A tryptophan on a strand near the N-terminus marks this site on Txe, a plasmid-encoded bacterial toxin. Aromatic residues from neighboring helices lie close by. The binder is a nanobody, numbered sequentially along its chain rather than by an antibody convention.

Target sequence: MIEIFWGDYFKKRYKKWFQKNQNLANIFEMRVTEFSTNPFNPVLKTHSLSGRLSGCWAFRINYKFRIIFRFLDENKTKVQLIDIGSHGEVY

Starting nanobody: DVQLVESGGGLVQPGGSLRLSCAASGRTSSIKNMGWFRQAPGKEREFVVAISTRGLKLDAVSLEGRFTISRDNAKNTVYLQINSLRPEDTAVYYCASSRRSGLFRFSSPEYVDYWGQGTLVTVSS

A model of the two together, with the target as the first chain:
């Protein structure tokens, strides 16, 4: 399984997101667990980003929300979570 | 109820390694998350690392991957391998557990249900 790292910025973004989206708690935990098992599972729609987010990636929690992250190693066994939100909030 | 007992703390030299253990007993079937926090003198208790029953791991990025958690569900035990020890790592290390899902919320002490008594790690200069 992939190791997930987070810092203070993501922690703040997650707390705000969760306060507004408590009904998604189970989906969130399921998707992050699926991500840690296989980050390229097709249901996650994981993809690399360009422009100001070049070097980052995104995966979907559901149709509306996604997580922005980056890989910390060449073998893609460690990731840092960067941001969470809807398309307009994180891009 | 759940009881958590830490072991493995002690005095180490900078650059050294240490392995902490935390054994859970009591109503262990209710445990969802287990992890480690630490509290340095004069500072607030801070999150180090945690692991769910399904093996999802969450690490504080500021610790630069030097702290590795593992979990033996059959023994109801978690381990913390600490490498490349620095004087700043001197702290009391607390085992923690929760009955609720939500590994990310577990990183906040208010969502911890059970605490161990702590084990002291001292990194000498």

All structures and outcomes here are computed predictions, untested by experiment.

At the start, the nanobody's CDR2 runs alongside the target strand containing Ile4 and Trp6, while CDR3 reaches toward the helices. Each design mutates the running best and replaces it only if predicted to bind better. Mutations always refer to the nanobody.

## Design 1: L58I and F104W

Per the model, L58I with F104W probably impairs recognition of the target severely. In the starting nanobody, Leu58 of CDR2 rests against target Ile4 and Trp6, and Phe104 of CDR3 sits in a pocket of target Trp6, Phe10, Tyr14, Phe28, Val32 and Leu81. The mutant has no reliable predicted placement. The larger indole or the β-branched isoleucine may fit poorly, but their effects cannot be separated.

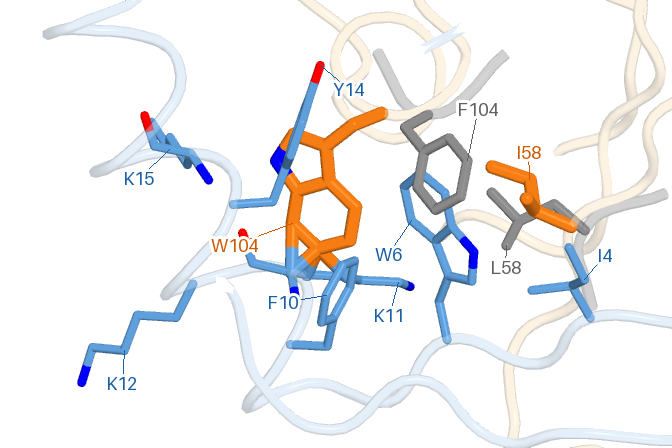
F104W and L58I near target Ile4, Trp6, Phe10 and Tyr14, with old side chains gray, new ones orange and target residues blue. In every panel, a dashed line is a polar contact in that particular model; a bond that most other predictions lack is treated as absent in the text.

## Design 2: R54T and K57H

Should R54T and K57H be made, recognition is predicted to deteriorate. Both CDR2 positions are peripheral. Arg54 grazes target Met1 and Thr33, Thr54 grazes only Met1, and His57 brushes target Glu3 and Ile4 just as lysine does. These faint contacts explain little, though losing positive charge near an acidic residue may contribute.

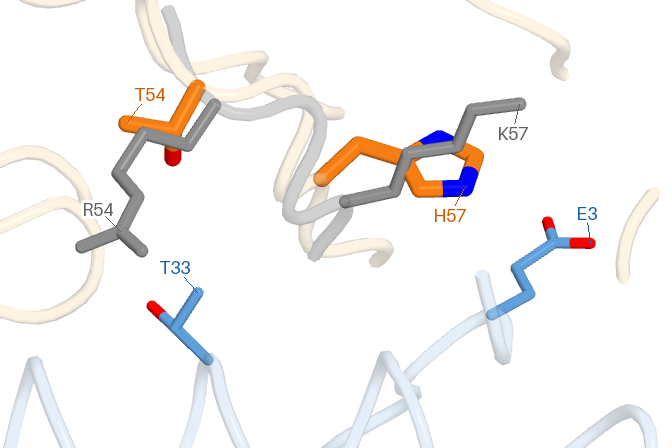
K57H and R54T with target Glu3 and Thr33.

## Design 3: G55I and R105H

Taken together, G55I and R105H are a large predicted loss for binding. Ile55 in CDR2 leans on target Met1, which glycine hardly reaches. His105 in CDR3 keeps arginine's contact with target Phe18 and adds packing and a hydrogen bond to Tyr14. The added contacts do not explain the loss; the loop may need glycine's flexibility, or the aromatic rings may prefer a long cation.

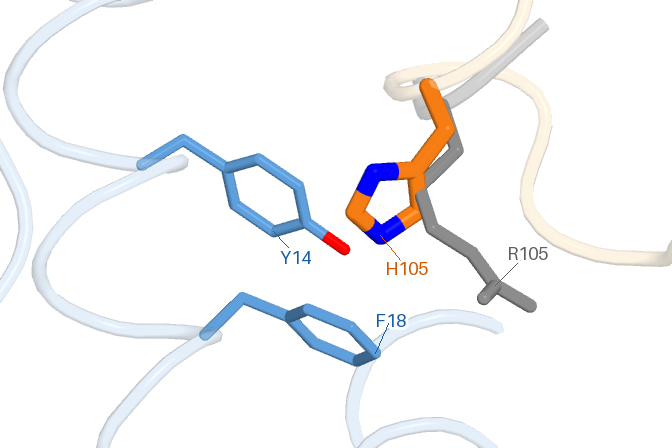
R105H beside target Tyr14 and Phe18.

## Design 4: D59E and S108D

With D59E and S108D, the modelled binder holds the target more firmly, and this design becomes the running best. In CDR2, Glu59 behaves like aspartate: its backbone hydrogen-bonds to target Ile4 and Trp6, while its side chain touches Phe5 and lies near the like-charged Glu3. In CDR3, Ser108 only skims target Lys11 and Lys15, whereas Asp108 forms a salt bridge with Lys15. That bridge is a plausible cause, although neither mutation is tested alone.

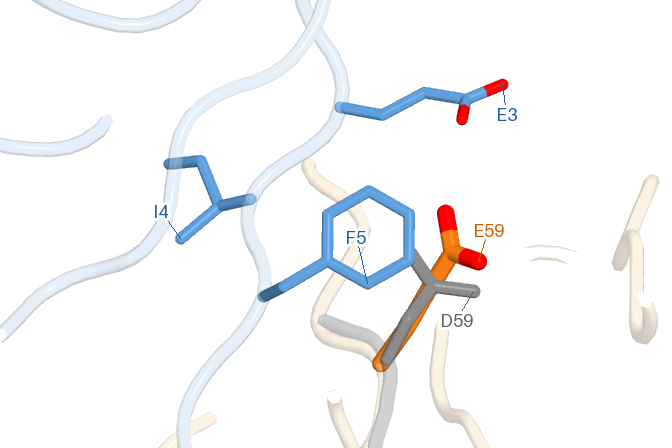
D59E alongside target Glu3, Ile4 and Phe5.

## Design 5: S107P

Where S107P is made, predicted affinity climbs, and the mutation is carried forward. Serine and proline at this CDR3 position both lie against target Trp6. Proline's nonpolar ring suits an indole face, and its restricted backbone may also steady the loop.

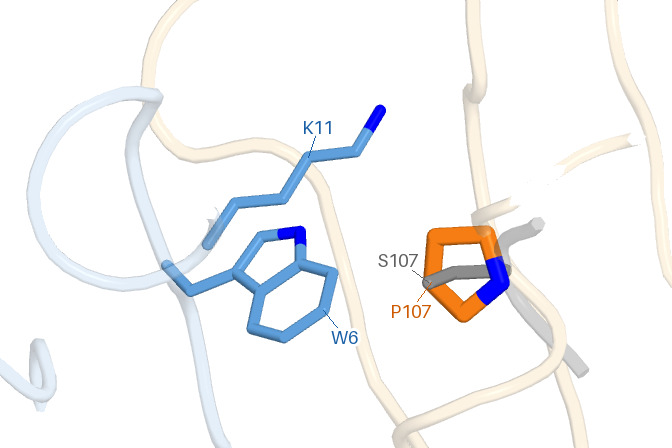
S107P with target Trp6 and Lys11.

## Design 6: G102K and L103N

The binder with G102K and L103N should, by prediction, bind far less avidly than the running best. Both original CDR3 residues only brush target Glu29. Lys102 finds no lasting partner, while Asn103 touches Glu29 and hydrogen-bonds to it. Nanobody Leu56 and Lys57 also gain contacts with target Ile4. None of this accounts for the decline, which may originate in the loop's own shape.

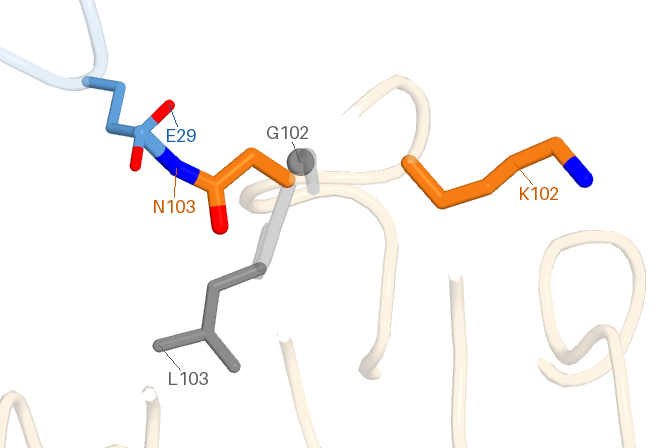
L103N and G102K near target Glu29.

## Design 7: L58V and R105Y

According to the model, L58V with R105Y probably weakens recognition greatly. The shorter Val58 keeps target Trp6 but loses leucine's contact with Ile4. Tyr105 meets target Tyr14 and Phe18, as arginine does in the running best, but lacks its charge. Nanobody Phe104 also loses touch with target Phe10. Thinner hydrophobic packing is a reasonable explanation, though either mutation could be responsible.

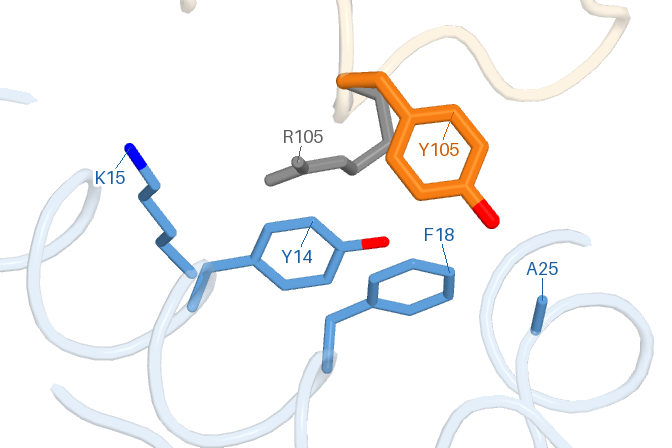
R105Y among target Tyr14, Lys15, Phe18 and Ala25.

## Design 8: L103N

If L103N is made alone, recognition is expected to deteriorate sharply. Leucine's light contact with target Glu29 gives way to no stable contact at all. This mutation is therefore enough to produce a loss like that of design 6. Since so little direct contact is at stake, leucine may serve mainly to support CDR3 and position the neighboring Phe104.

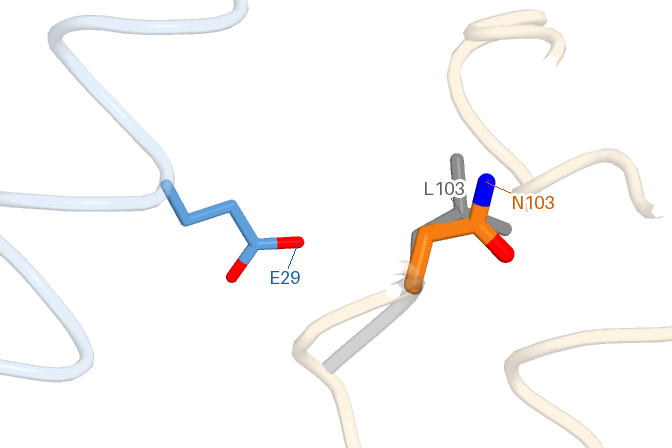
L103N near target Glu29.

## Design 9: E59G

E59G is a predicted gain for binding and joins the running best. Glycine preserves the backbone hydrogen bonds to target Ile4 and Trp6. It gives up the side-chain contact with Phe5, but also removes a negative charge beside target Glu3. Relief of that repulsion apparently outweighs the lost packing.

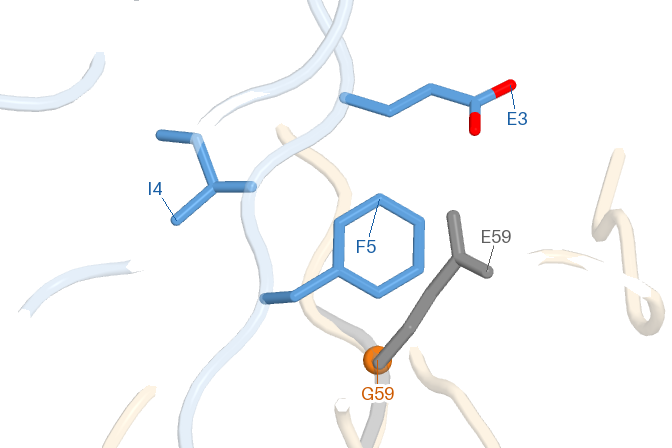
E59G alongside target Glu3, Ile4 and Phe5.

## Design 10: K57R and R105K

With K57R and R105K, the binder is predicted to hold the target about as firmly, so the running best stays. Whereas Lys57 just grazes target Ile4, Arg57 pairs with its backbone, lies against Glu3 and hydrogen-bonds to the backbone of Met1. Lys105 keeps target Phe18 but loses Tyr14. Both swaps conserve charge, and they may be individually harmless or may offset each other.

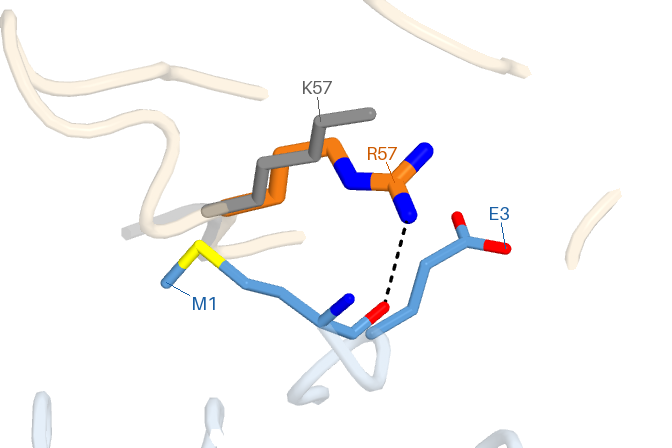
K57R with target Met1 and Glu3.

## Design 11: F104Y

Where F104Y is made, computed affinity slips. Tyrosine retains target Trp6, Tyr14, Phe28 and Val32 and reaches Ile4, but loses Phe10 and Leu81. Its hydroxyl finds no hydrogen-bond partner on the target, suggesting that the ring shifts because the pocket accommodates a polar tip poorly.

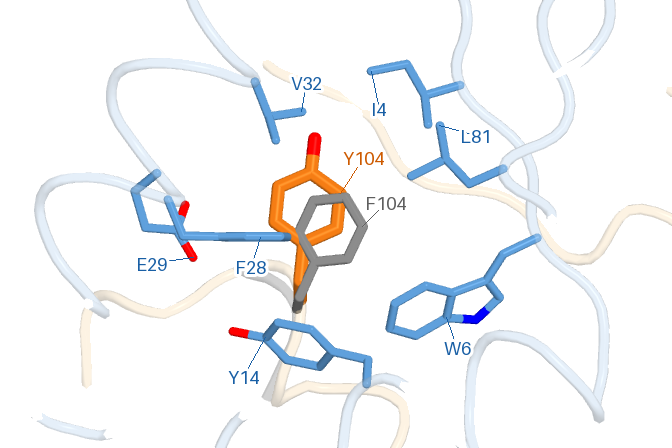
F104Y amid target Ile4, Trp6, Tyr14, Phe28, Val32 and Leu81.

## Design 12: G59P

The binder with G59P is expected to bind much less avidly than the running best, and the model cannot place it with confidence. Gly59 pairs with target Ile4 and Trp6 through its backbone. Proline has no amide hydrogen to donate and restricts backbone geometry, so it probably disrupts this strand pairing.

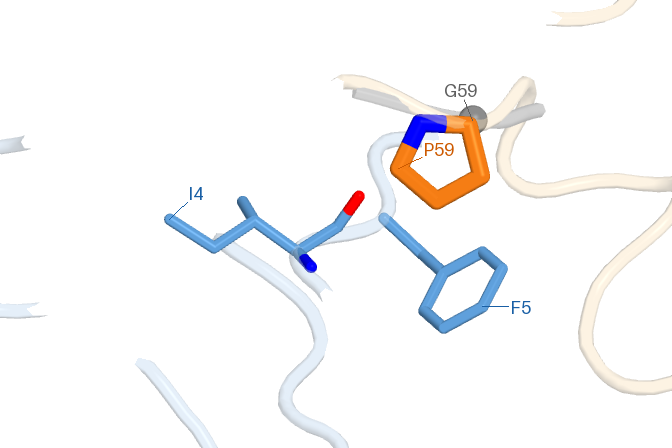
G59P laid onto the running best's pose, beside target Ile4 and Phe5.

## Design 13: S52N and G59D

Per the model, S52N with G59D probably impairs recognition. Asn52 in CDR2 hydrogen-bonds to target Glu29, which serine scarcely reaches. Asp59 keeps the backbone pairing and regains target Phe5, but restores the negative charge near Glu3. Nanobody Leu56 also picks up target Met1, and Asp108 regains a salt bridge to Lys15 that the running best lacks. Renewed repulsion would agree with design 9, although S52N may contribute.

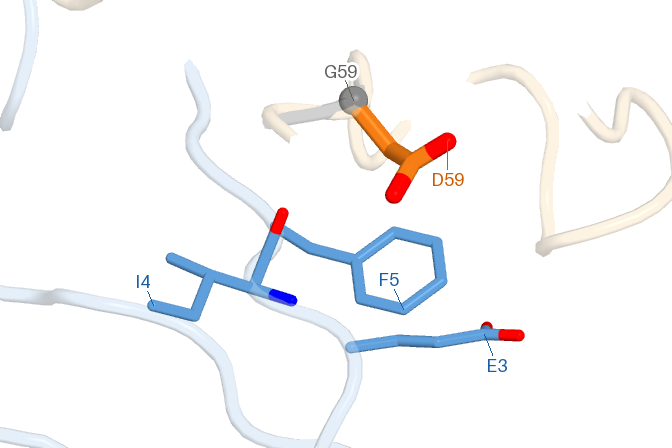
G59D alongside target Glu3, Ile4 and Phe5.

## Design 14: S101A

Should S101A be made, predicted recognition continues essentially unaltered, and the mutation is not kept. Ser101 in CDR3 makes only a glancing contact with target Glu29, and alanine makes no persistent one. The hydroxyl appears dispensable.

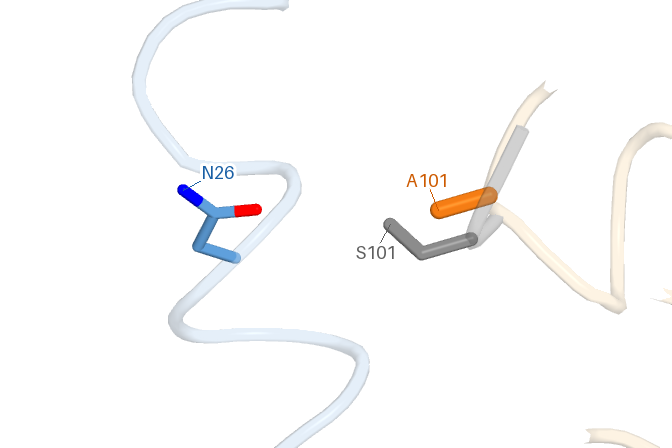
S101A near target Asn26.

## Design 15: K57V

K57V is, by prediction, close to neutral for binding, leaving the running best in place. Valine touches target Glu3 and forms a backbone hydrogen bond with Ile4, which lysine only skims. Valine suits an extended strand, which may compensate for the lost charge. This position does not seem to require a cation.

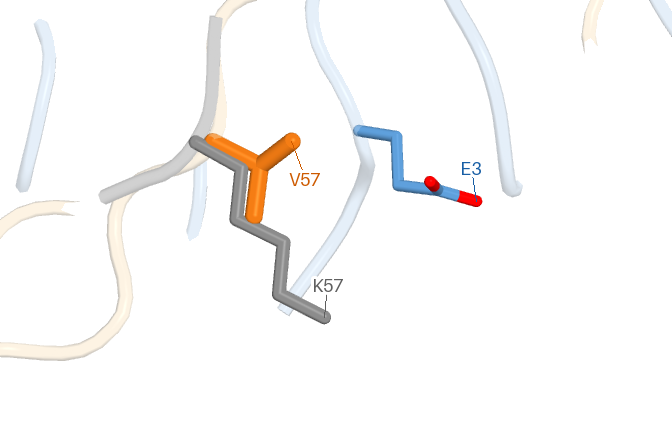
K57V beside target Glu3.

## Design 16: F104H

With F104H, the modelled binder holds the target far less firmly. Histidine keeps target Trp6, Tyr14 and Phe28 and hydrogen-bonds to Tyr14, but loses Phe10, Val32 and Leu81. Nanobody Gly102 takes over the backbone hydrogen bond to target Glu29 that Leu103 makes in the running best, and Pro107 gains one to target Lys11. The smaller, polar ring probably leaves the hydrophobic pocket underfilled.

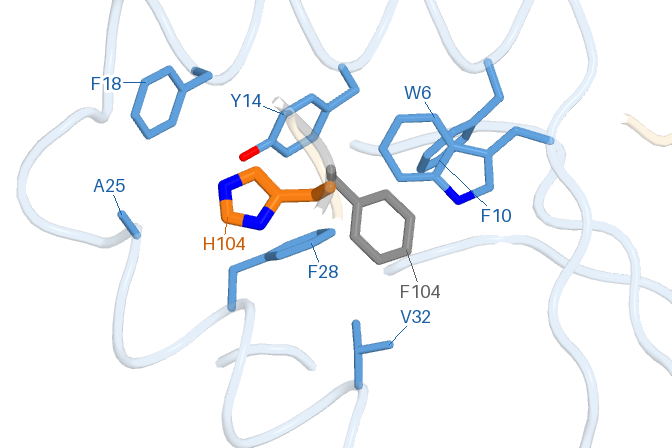
F104H among target Trp6, Phe10, Tyr14, Phe28 and Val32.

## Design 17: S101Y and G102H

Where S101Y and G102H are made, predicted affinity is roughly preserved, and neither is adopted. Tyr101, like serine, only brushes target Glu29. His102 trades glycine's faint contact there for packing against target Phe18 and Ala25, while nanobody Arg105 comes near the like-charged target Lys15. This edge seems to have room for bulk, though repulsion may cancel any benefit.

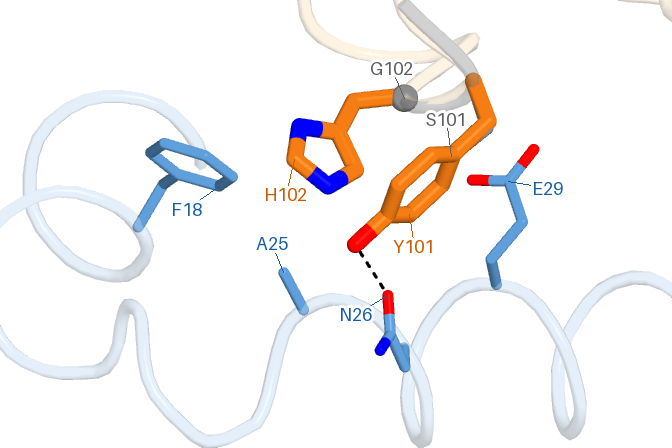
G102H and S101Y near target Phe18, Ala25, Asn26 and Glu29.

## Design 18: F104T

The binder with F104T is predicted to bind less avidly than the running best. Threonine touches target Trp6, Tyr14, Phe28 and Glu29 and hydrogen-bonds to Tyr14 and Glu29, but misses Phe10, Val32 and Leu81. Nanobody Lys57 gains backbone pairing with target Ile4, while Leu56 loses Val32 and Leu103 loses its bond to Glu29. Again, polar contacts seem unable to replace a filled pocket. The contacts do not show why threonine costs less than histidine.

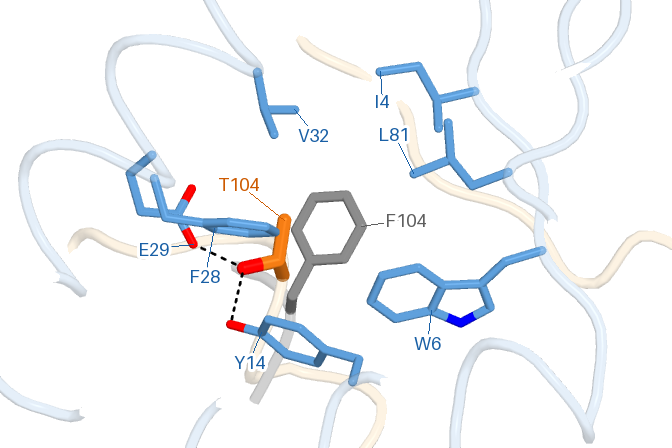
F104T amid target Trp6, Tyr14, Phe28, Glu29, Val32 and Leu81.

## Design 19: L56K

According to the model, L56K probably weakens recognition. Leu56 in CDR2 covers target Val32, whereas lysine forms a salt bridge with Glu29 and both touches and hydrogen-bonds to Thr33. Nanobody Lys57 and Asp108 gain salt bridges to target Glu3 and Lys15, respectively, and Phe104 reaches Ile4, but Leu103 loses its bond to Glu29. The new ion pairs apparently fail to repay the loss of hydrophobic cover.

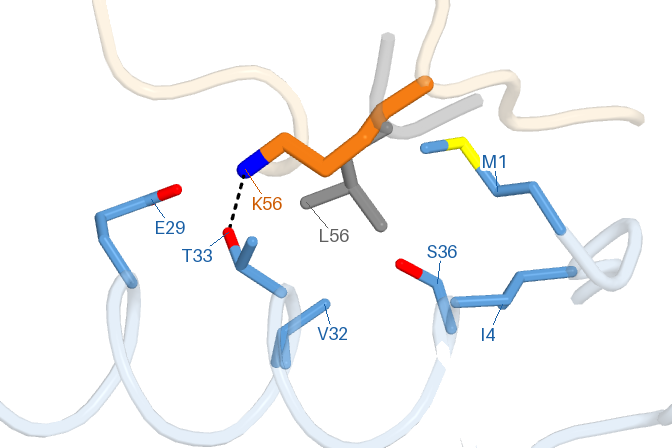
L56K with target Glu29, Val32 and Thr33.

## What the target favors

The overall best is design 9, which carries D59G, S107P and S108D relative to the start. It has a confidently modelled interface and is predicted to bind far better than the starting nanobody.

Final nanobody: DVQLVESGGGLVQPGGSLRLSCAASGRTSSIKNMGWFRQAPGKEREFVVAISTRGLKLGAVSLEGRFTISRDNAKNTVYLQINSLRPEDTAVYYCASSRRSGLFRFPDPEYVDYWGQGTLVTVSS

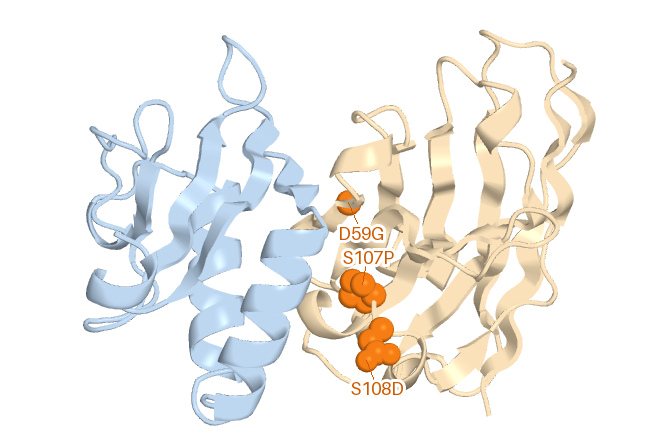
The final complex, with the target pale blue, the nanobody pale orange and side chains that differ from the start as orange spheres.

The predictions favor an interface built around target Trp6. On one side, nanobody Gly59 and framework Val61 pair with the target strand through their backbones, with Val61 also touching target Phe5, Trp6 and Gln80. Position 59 does best with glycine, and should avoid proline or an acid beside target Glu3. On the other side, Phe104 fills the hydrophobic pocket, where every replacement tried loses the contacts with target Phe10 and Leu81 or comes with an uncertain placement.

Around this core, the predictions favor leucine at 56 to cover target Val32, leucine rather than asparagine at 103, and proline at 107 against target Trp6. Leucine at 58, a long cation at 105 and aspartate at 108 are also favored, though only on evidence from paired mutations, and the Asp108 salt bridge is absent from the final model. Positions 57 and 101 tolerate variety. Above all, the predictions argue against trading hydrophobic packing for extra hydrogen bonds or salt bridges.